Substitutions in a minibinder against a Brevundimonas putative protease/amidase

The target was a putative intracellular protease/amidase from Brevundimonas.

Target sequence: MKAQAAKKTPYRNRFQRVPTRARIGLAMRRDMNFGPLGDVEPMIQAGGLSIAPISTGDASLHVNGVTVLPTAKAGDLESGDLKALVVPGGHSDEAGDKAVRELVDMARSKGLPVIAFGEGVVHATRAAGANPSDYVDAPAVVTDGDVVTMLADRDALSAATARIG

Starting binder sequence: SLEEYAEEILEYIKENEDELKYYLPSKLLKKIVKHVEKAYKEGDEEEIDEIYDFIEEVIEKINKKGVYSKIPEDQYKKFNN

Predicted starting complex, target first:
């Protein structure tokens, strides 16, 4: 047997099965950012969750040599397949902002928390009936119904994500 | 053999589609399948090896980190050509 053939096993189903994890939705936005908390994906994953991007207009986003593709839809919030919604900072045109508001409204109607960063804080706080100007310095917020909680640091974010998982 | 490796990729995707859809868009999975089929028809062993290694990397990242919604841009462009 040649060394290259021995590198790849000849018998079937050598690939590992993949786990099914609880998922949270991420509203895809141009120039997506998570503000001063930086890369939040590892913190969300530590809570036992996986991230499922939802298109708000763009079929894909291209950031820093990486392409982000949607793996969920708004209906997955409605069905309960997604356990929360994340609204990052970033840019949207009018149709995209409407799509973000519709995702937030859907998550809220199902009693799901909304975690928001940067410009996304405006969407989450307005939807909860709060004044966005009260949260202008918040790195992130999480909503529980009409209650808005500021997430001041990575420990607060990790605690919020752990409660979802 | 080339046939065995191609069949392993295709069968894995078919048998695990319900689980994989949580981590990879269905449209991307279909494009990967098309690329495997084309590479097999053309006898392109290098392409089959590359796709096999990509799937192993995807599975490893899912199992270690629970995510693979971020695809290296060169891999995304490869499957869209």
């Amino acid at each position: 047997m040649k060394a290259q053939a021995a590198k790849k096993t000849p018998y079937r189903n050598r690939f590992q099965r993949v786990p099914t994890r609880a998922r949270i939705g991420l509203a895809m936005r141009r120039d997506m950012n998570f503000g001063p908390l930086g890369d939040v994906e590892p913190m969300i994953q530590a809570g036992g969750l996986s991230i499922a991007p939802i298109s708000t207009g763009d079929a894909s986003l291209h950031v820093n040599g990486v392409t982000v593709l949607p793996t969920a839809k708004a209906g997955d919030l409605e069905s309960g397949d997604l356990k929360a919604l994340v609204v990052p900072g970033g840019h949207s045109d009018e149709a995209g902002d409407k799509a973000v508001r519709e995702l937030v409204d859907m998550a809220r109607s199902k009693g799901l928390p909304v975690i928001a960063f940067g410009e996304g804080v405006v969407h989450a706080t307005r939807a909860a009936g709060a004044n966005p100007s009260d949260y202008v310095d918040a790195p992130a917020v999480v909503t529980d119904g009409d209650v808005v909680t500021m997430l001041a640091d990575r420990d607060a974010l990790s605690a919020a994500t752990a409660r979802i998982g | 053999s080339l046939e065995e490796y191609a069949e392993e990729i295709l069968e894995y995707i078919k048998e695990n589609e319900d689980e994989l859809k949580y981590y990879l868009p269905s449209k991307l999975l279909k494009k990967i399948v098309k690329h495997v089929e084309k590479a097999y028809k053309e006898g392109d062993e290098e392409e089959i090896d590359e796709i096999y290694d990509f799937i192993e990397e995807v599975i490893e990242k899912i199992n270690k980190k629970g995510v693979y919604s971020k695809i290296p841009e060169d891999q995304y462009k490869k499957f869209n050509n």

Every structure and effect on binding described here was computed by a model that predicts complexes and scores their interfaces; none was measured.

Step 1, D49E/Y52K, ranked about level with the starting design, which remained the incumbent. Both substitutions lay in binder helix 3, one lengthening an acidic side chain and the other exchanging an aromatic ring for a positive charge. Neither design could be placed reliably on the target, so there were no contacts to compare.

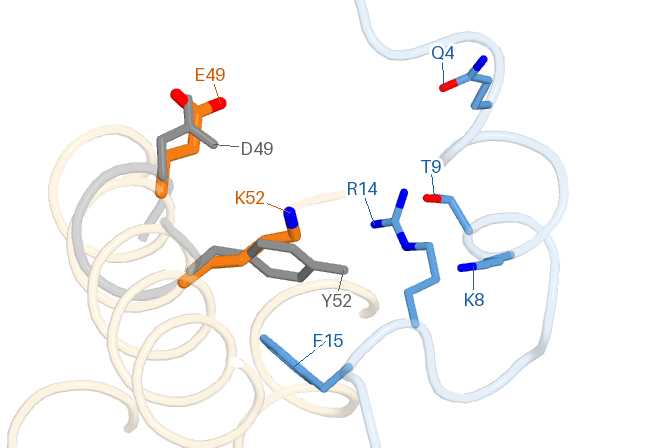
D49E/Y52K is shown with old side chains in gray, new ones in orange, and target Lys8, Arg14 and Phe15 in blue. Here and below, any dashes link polar atoms that lie close in one sampled model; the description keeps to bonds found in a majority of the models.

Step 2, Y12F/D18G/Y22D/I59L, was predicted to boost binding and became the incumbent. The binder now had a defined position on the target. In its helix 1, Phe12 rested against target Phe15 and Val18, Asp22 formed a salt bridge with target Arg23, and Gly18 made no lasting contact. From helix 3, Leu59 met target Phe15 and Gln16. Hydrophobic packing around target Phe15, together with a complementary charge pair, plausibly settled the binder, although no single substitution could be credited.

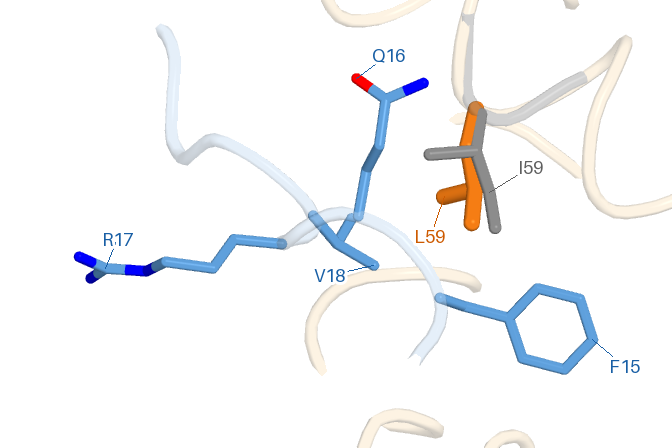
I59L is shown with target Phe15, Gln16, Arg17 and Val18.

Step 3, S69A/P72K, scored below the incumbent and was dropped. Both positions were in the binder loop after helix 3. Ser69 had lain against target Pro53 and shared a backbone hydrogen bond with target Leu69, and alanine kept only the bond. Lys72, like the proline before it, merely grazed the target. Binder Lys70 also lost contact with target Val66. Looser packing, or a more flexible loop without proline, may have outweighed new hydrogen bonds from binder Glu8 and Glu73.

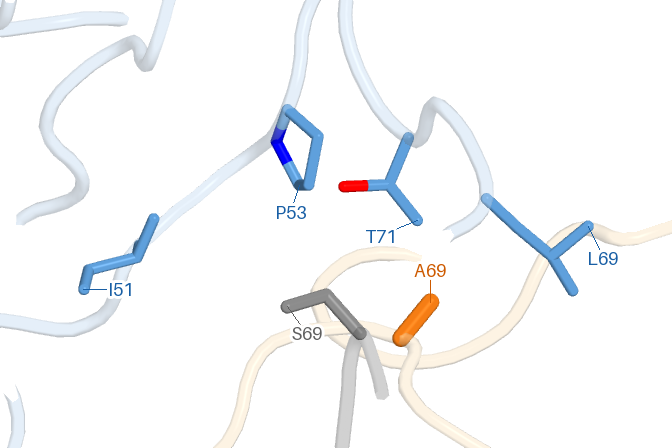
S69A is shown with target Ile51, Pro53, Leu69 and Thr71.

In step 4, Y68L/I71V was predicted to be harmful and was not kept. Within the same binder loop, Tyr68 had made no consistent contact, whereas Ile71 had leaned on target Leu69 and paired its backbone with that of target Thr67. The variant could not be positioned with confidence. The shorter valine may have supported the loop less well, but there were no new contacts to confirm this.

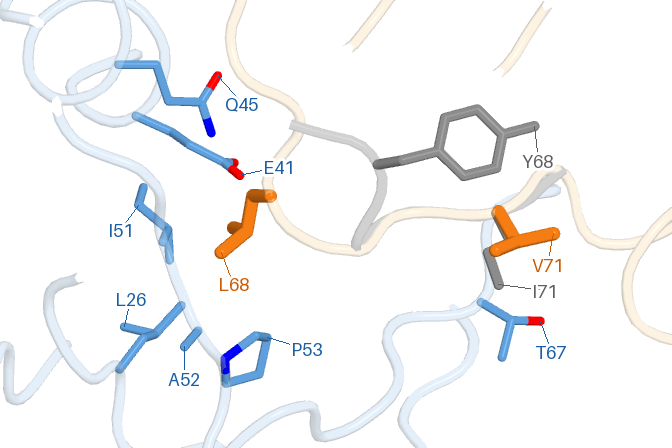
Y68L/I71V is overlaid on the earlier pose, with target Glu41, Ile51, Pro53 and Thr67.

Step 5, Y68L/S69A, ranked worse, leaving the incumbent in place. Binder Leu68 reached a hydrophobic patch of target Ile51, Pro53 and Val68 that tyrosine had not engaged. However, Ala69 gave up the serine's contact with target Pro53 and its backbone hydrogen bond to target Leu69, and binder Lys70 again left target Val66. The loop appeared to lose more than the leucine added.

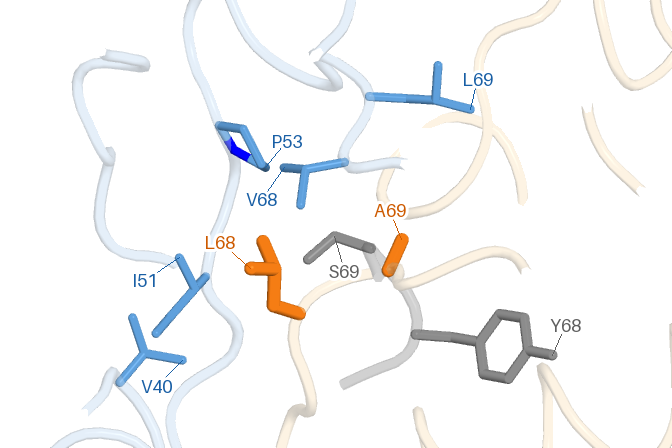
Y68L/S69A is shown with target Ile51, Pro53, Val68 and Leu69.

With Y23D/P25V in step 6, predicted affinity was far lower, and the pair was discarded. Tyr23 in binder helix 1 had covered target Val18 and hydrogen-bonded to the backbone of target Pro19, while Pro25 in the following loop had sat against target Leu69 and Thr71. No dependable placement remained. Putting a charge beside a hydrophobic residue and removing proline's backbone restraint could each have contributed.

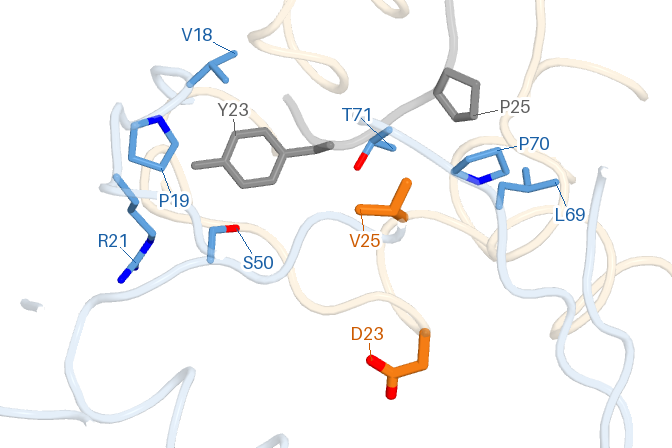
Y23D/P25V is overlaid on the earlier pose, with target Val18, Pro19, Leu69 and Thr71.

Step 7, Y23F/N63I/S69Y/I71S, scored far below the incumbent and was set aside. Asn63 in binder helix 3 had hydrogen-bonded to target Gln16 and the backbone of target Arg17, which an isoleucine side chain cannot do. Binder Phe23 lacked the hydroxyl for bonding to target Pro19, Tyr69 added bulk where serine had met target Pro53, and Ser71 removed hydrophobic surface beside target Leu69. The modelled complex became uncertain, and the blame could not be divided.

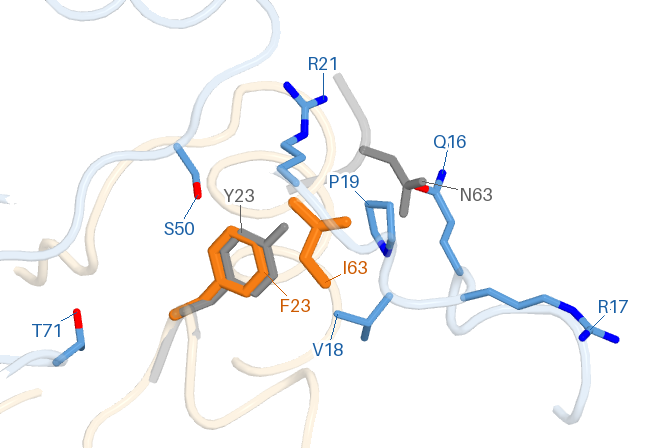
Y23F/N63I is shown with target Gln16, Arg17, Val18, Pro19 and Arg21.

Step 8, Y68L/K70L, was predicted to boost binding greatly and became the incumbent. Unlike the unengaged tyrosine, binder Leu68 nestled against target Phe34, Glu41 and Ile51. Binder Lys70 had formed a salt bridge with target Glu41, whereas Leu70 had no persistent partner, and that glutamate now hydrogen-bonded to the backbone of binder Val67 and Leu68. Binder Glu73 gained contact with target His62, while Ser69 lost its backbone bond to target Leu69.

Because Y68L had ranked worse with other partners in steps 4 and 5, the leucine was no guarantee of improvement. Removing the lysine may have freed target Glu41 and let the loop settle with Leu68 in a hydrophobic site, but K70L was never tried alone.

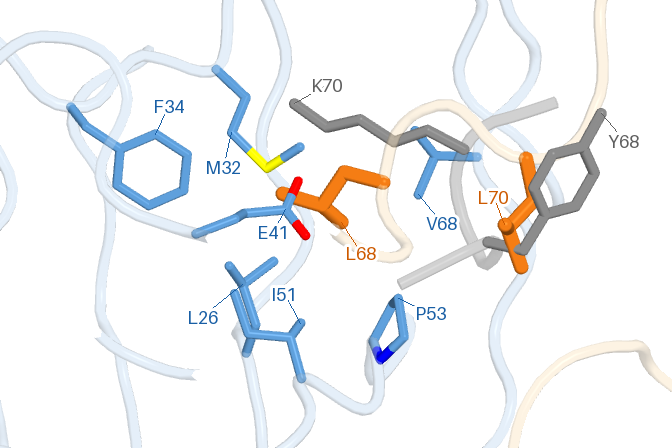
Y68L/K70L is shown with the old binder overlaid on the new pose, among target Phe34, Glu41, Ile51 and Val68.

Step 9, F12I/L68E, ranked far worse and was not carried forward. The binder no longer had a trustworthy position. Isoleucine removed the ring that had lain against target Phe15 and Val18, and glutamate brought a negative charge to a site bordered by target Phe34, Ile51 and the acidic Glu41. Poorer packing and charge repulsion were both reasonable explanations.

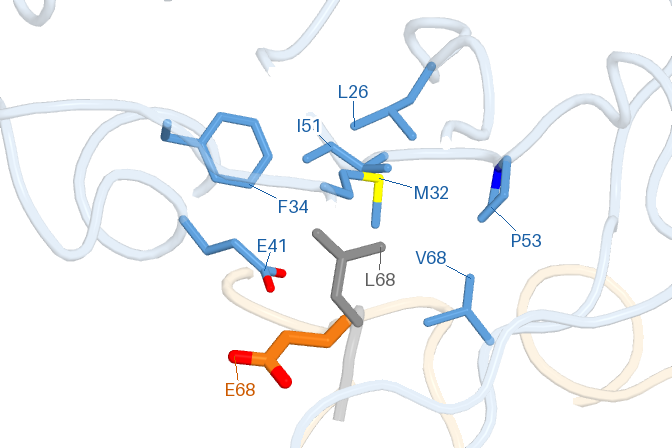
L68E is overlaid on the earlier pose, with target Met32, Phe34, Glu41 and Ile51.

In step 10, F12Y/I62M/L68Y/S69A was predicted to diminish binding sharply, so the incumbent stood. The variant, whose placement was unresolved, restored the starting tyrosines at binder positions 12 and 68, both now making hydrophobic contacts. It also replaced Ile62 in helix 3, which had rested on target Pro19 while its backbone bonded to target Arg21 and Gln45. The larger, more polar tyrosines may have fitted poorly, though Met62 and Ala69 could have shared the responsibility.

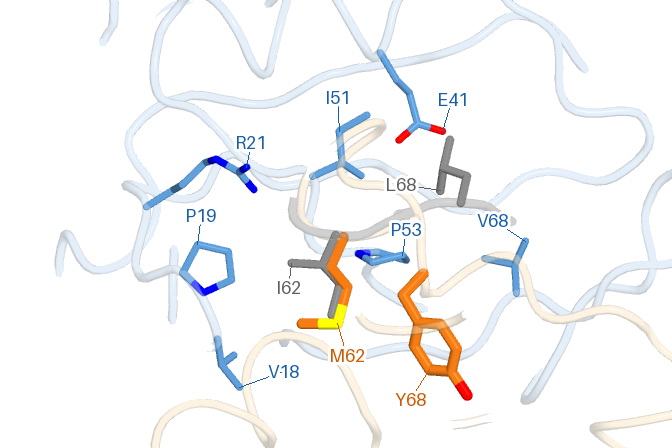
I62M/L68Y is overlaid on the earlier pose, with target Pro19, Arg21, Glu41 and Ile51.

Step 11, I9T/E50L/L59D/L68A, had much lower predicted affinity and was rejected. The binder shifted on the target. Thr9 in helix 1 only brushed target Phe15, which isoleucine had pressed against, and position 50 in helix 3 stayed out of the interface. Binder Asp59 kept the leucine's neighbours and added a hydrogen bond to the backbone of target Gln16, but placed a charge beside target Phe15. Binder Ala68 lost the leucine's contacts, and Val67 its bond to target Glu41. Thinning the hydrophobic packing at both sites probably cost more than the new contacts returned.

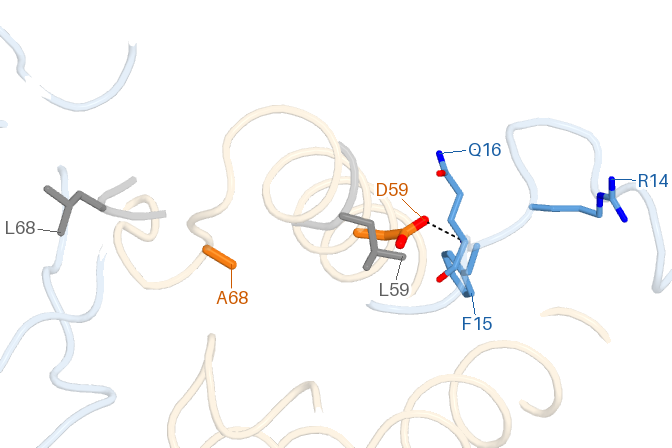
L59D/L68A is shown with the old binder overlaid on the new pose, alongside target Arg14, Phe15 and Gln16.

Step 12, E8D/I71F, was predicted to be harmless but offered no clear gain, so the incumbent stayed. The shorter Asp8 in binder helix 1 drew back from target Phe15. Binder Phe71 preserved both the backbone hydrogen bond with target Thr67 and the packing against target Leu69. This suggested that position 71 had room for a larger hydrophobic residue and that the Glu8 contact mattered little.

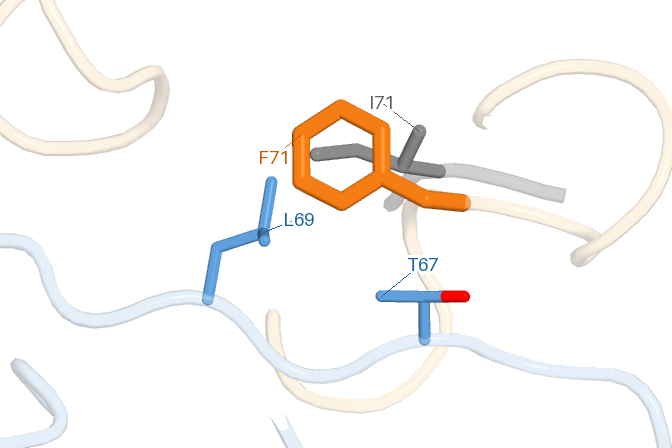
I71F is shown with target Thr67 and Leu69.

Step 13, F12M/E73N, scored far below the incumbent and was dropped. Glu73 in binder helix 4 had lain against target His62 and Gly65, sharing a backbone hydrogen bond with the glycine. Asparagine could in principle keep that bond, whereas flexible methionine could not reproduce the flat ring of binder Phe12 against target Phe15 and Val18. As in steps 9 and 10, losing Phe12 coincided with losing a reliable placement, though always alongside other substitutions.

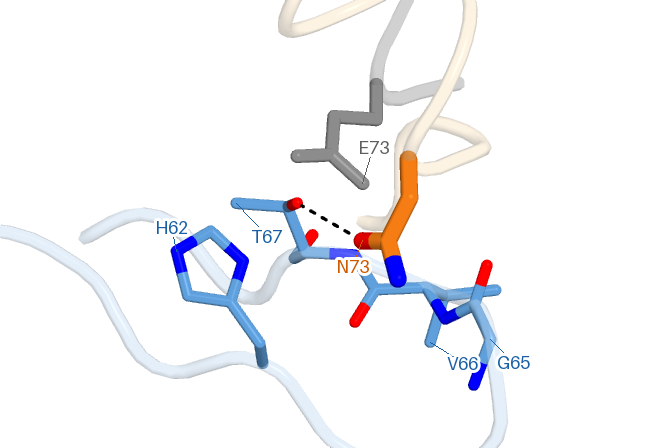
E73N is shown with target His62, Gly65, Val66 and Thr67.

In step 14, Y5F/L28F/Y52F/L68Q was predicted to be very harmful and was not adopted. Phe5 in binder helix 1 lost the tyrosine's contacts with target Lys8 and Arg12, and Phe28 in helix 2 lost a marginal touch on target Leu69. Binder Phe52 stayed on target Phe15 but traded Arg12 for Arg14. Binder Gln68 left target Phe34 and Glu41 to lie by Ser50 and Ile51, bonding to the latter's backbone, and binder Val67 lost its bond to target Glu41. A polar side chain seemed unable to hold the leucine's site, although the other losses may also have counted.

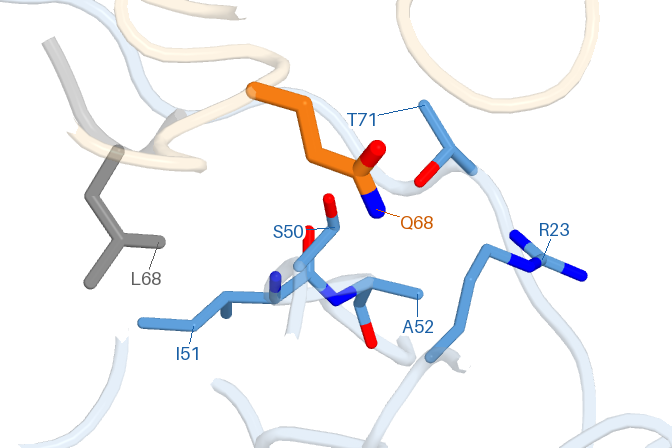
L68Q is shown with the old binder overlaid on the new pose, beside target Ser50, Ile51 and Ala52.

Step 15, L20Y/E46Y, ranked far worse and was discarded. Tyr20 in binder helix 1 contacted target Val18 just as leucine had, and Tyr46 in helix 3 skimmed target Gln4 where glutamate had made no stable contact. These contacts did not explain so large a drop.

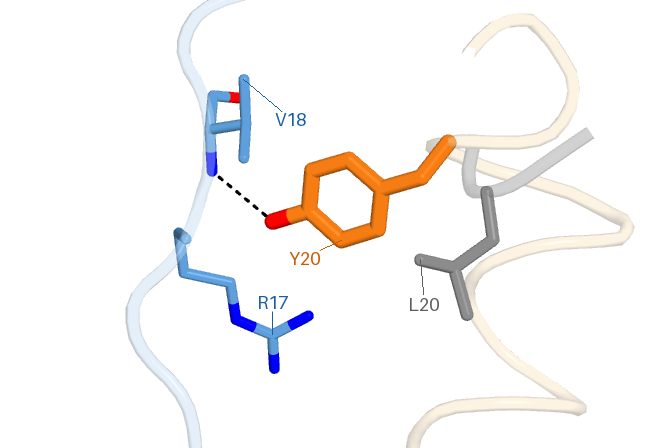
L20Y is shown with target Arg17 and Val18.

The best design was the incumbent from step 8, carrying Y12F/D18G/Y22D/I59L/Y68L/K70L. It ranked far better than the start and had a confidently predicted interface.

Final binder sequence: SLEEYAEEILEFIKENEGELKDYLPSKLLKKIVKHVEKAYKEGDEEEIDEIYDFIEEVLEKINKKGVLSLIPEDQYKKFNN

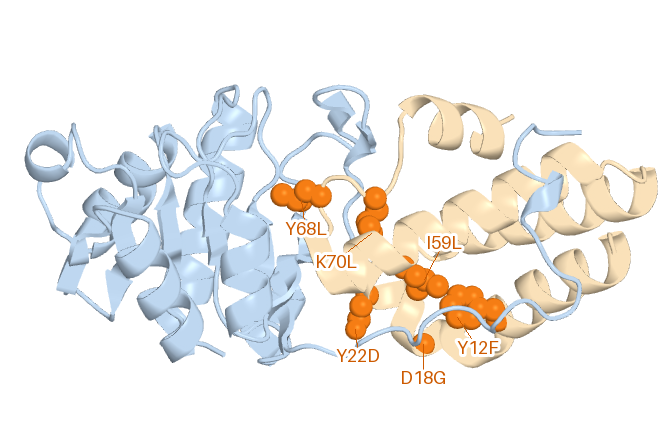
The final complex is shown with the target in pale blue, the binder in pale orange and the side chains that differ from the start as orange spheres.

Overall, the predictions favored hydrophobic cover for target Phe15 and Val18, supplied by binder Ile9, Phe12, Leu20, Tyr23 and Leu59. Phenylalanine was the only residue tried at position 12 that appeared in a confidently placed binder. Around this patch, the preferred design offered polar partners, with binder Glu11 and Asp22 meeting target Arg14 and Arg23, and binder Tyr23 and Asn63 hydrogen-bonding to the target backbone. In the loop after helix 3, the predictions favored Leu68 against target Phe34 and Ile51, combined with leucine in place of lysine at binder position 70 and a backbone available to target Glu41. Binder position 71 accepted isoleucine or phenylalanine beside target Leu69.

The predictions disfavored variants with charged, polar or very small residues at binder position 68, aspartate at 23 or 59, or replacements for Phe12, Pro25, Asn63 or Ser69. Since every step combined substitutions, these preferences for individual positions remained inferences.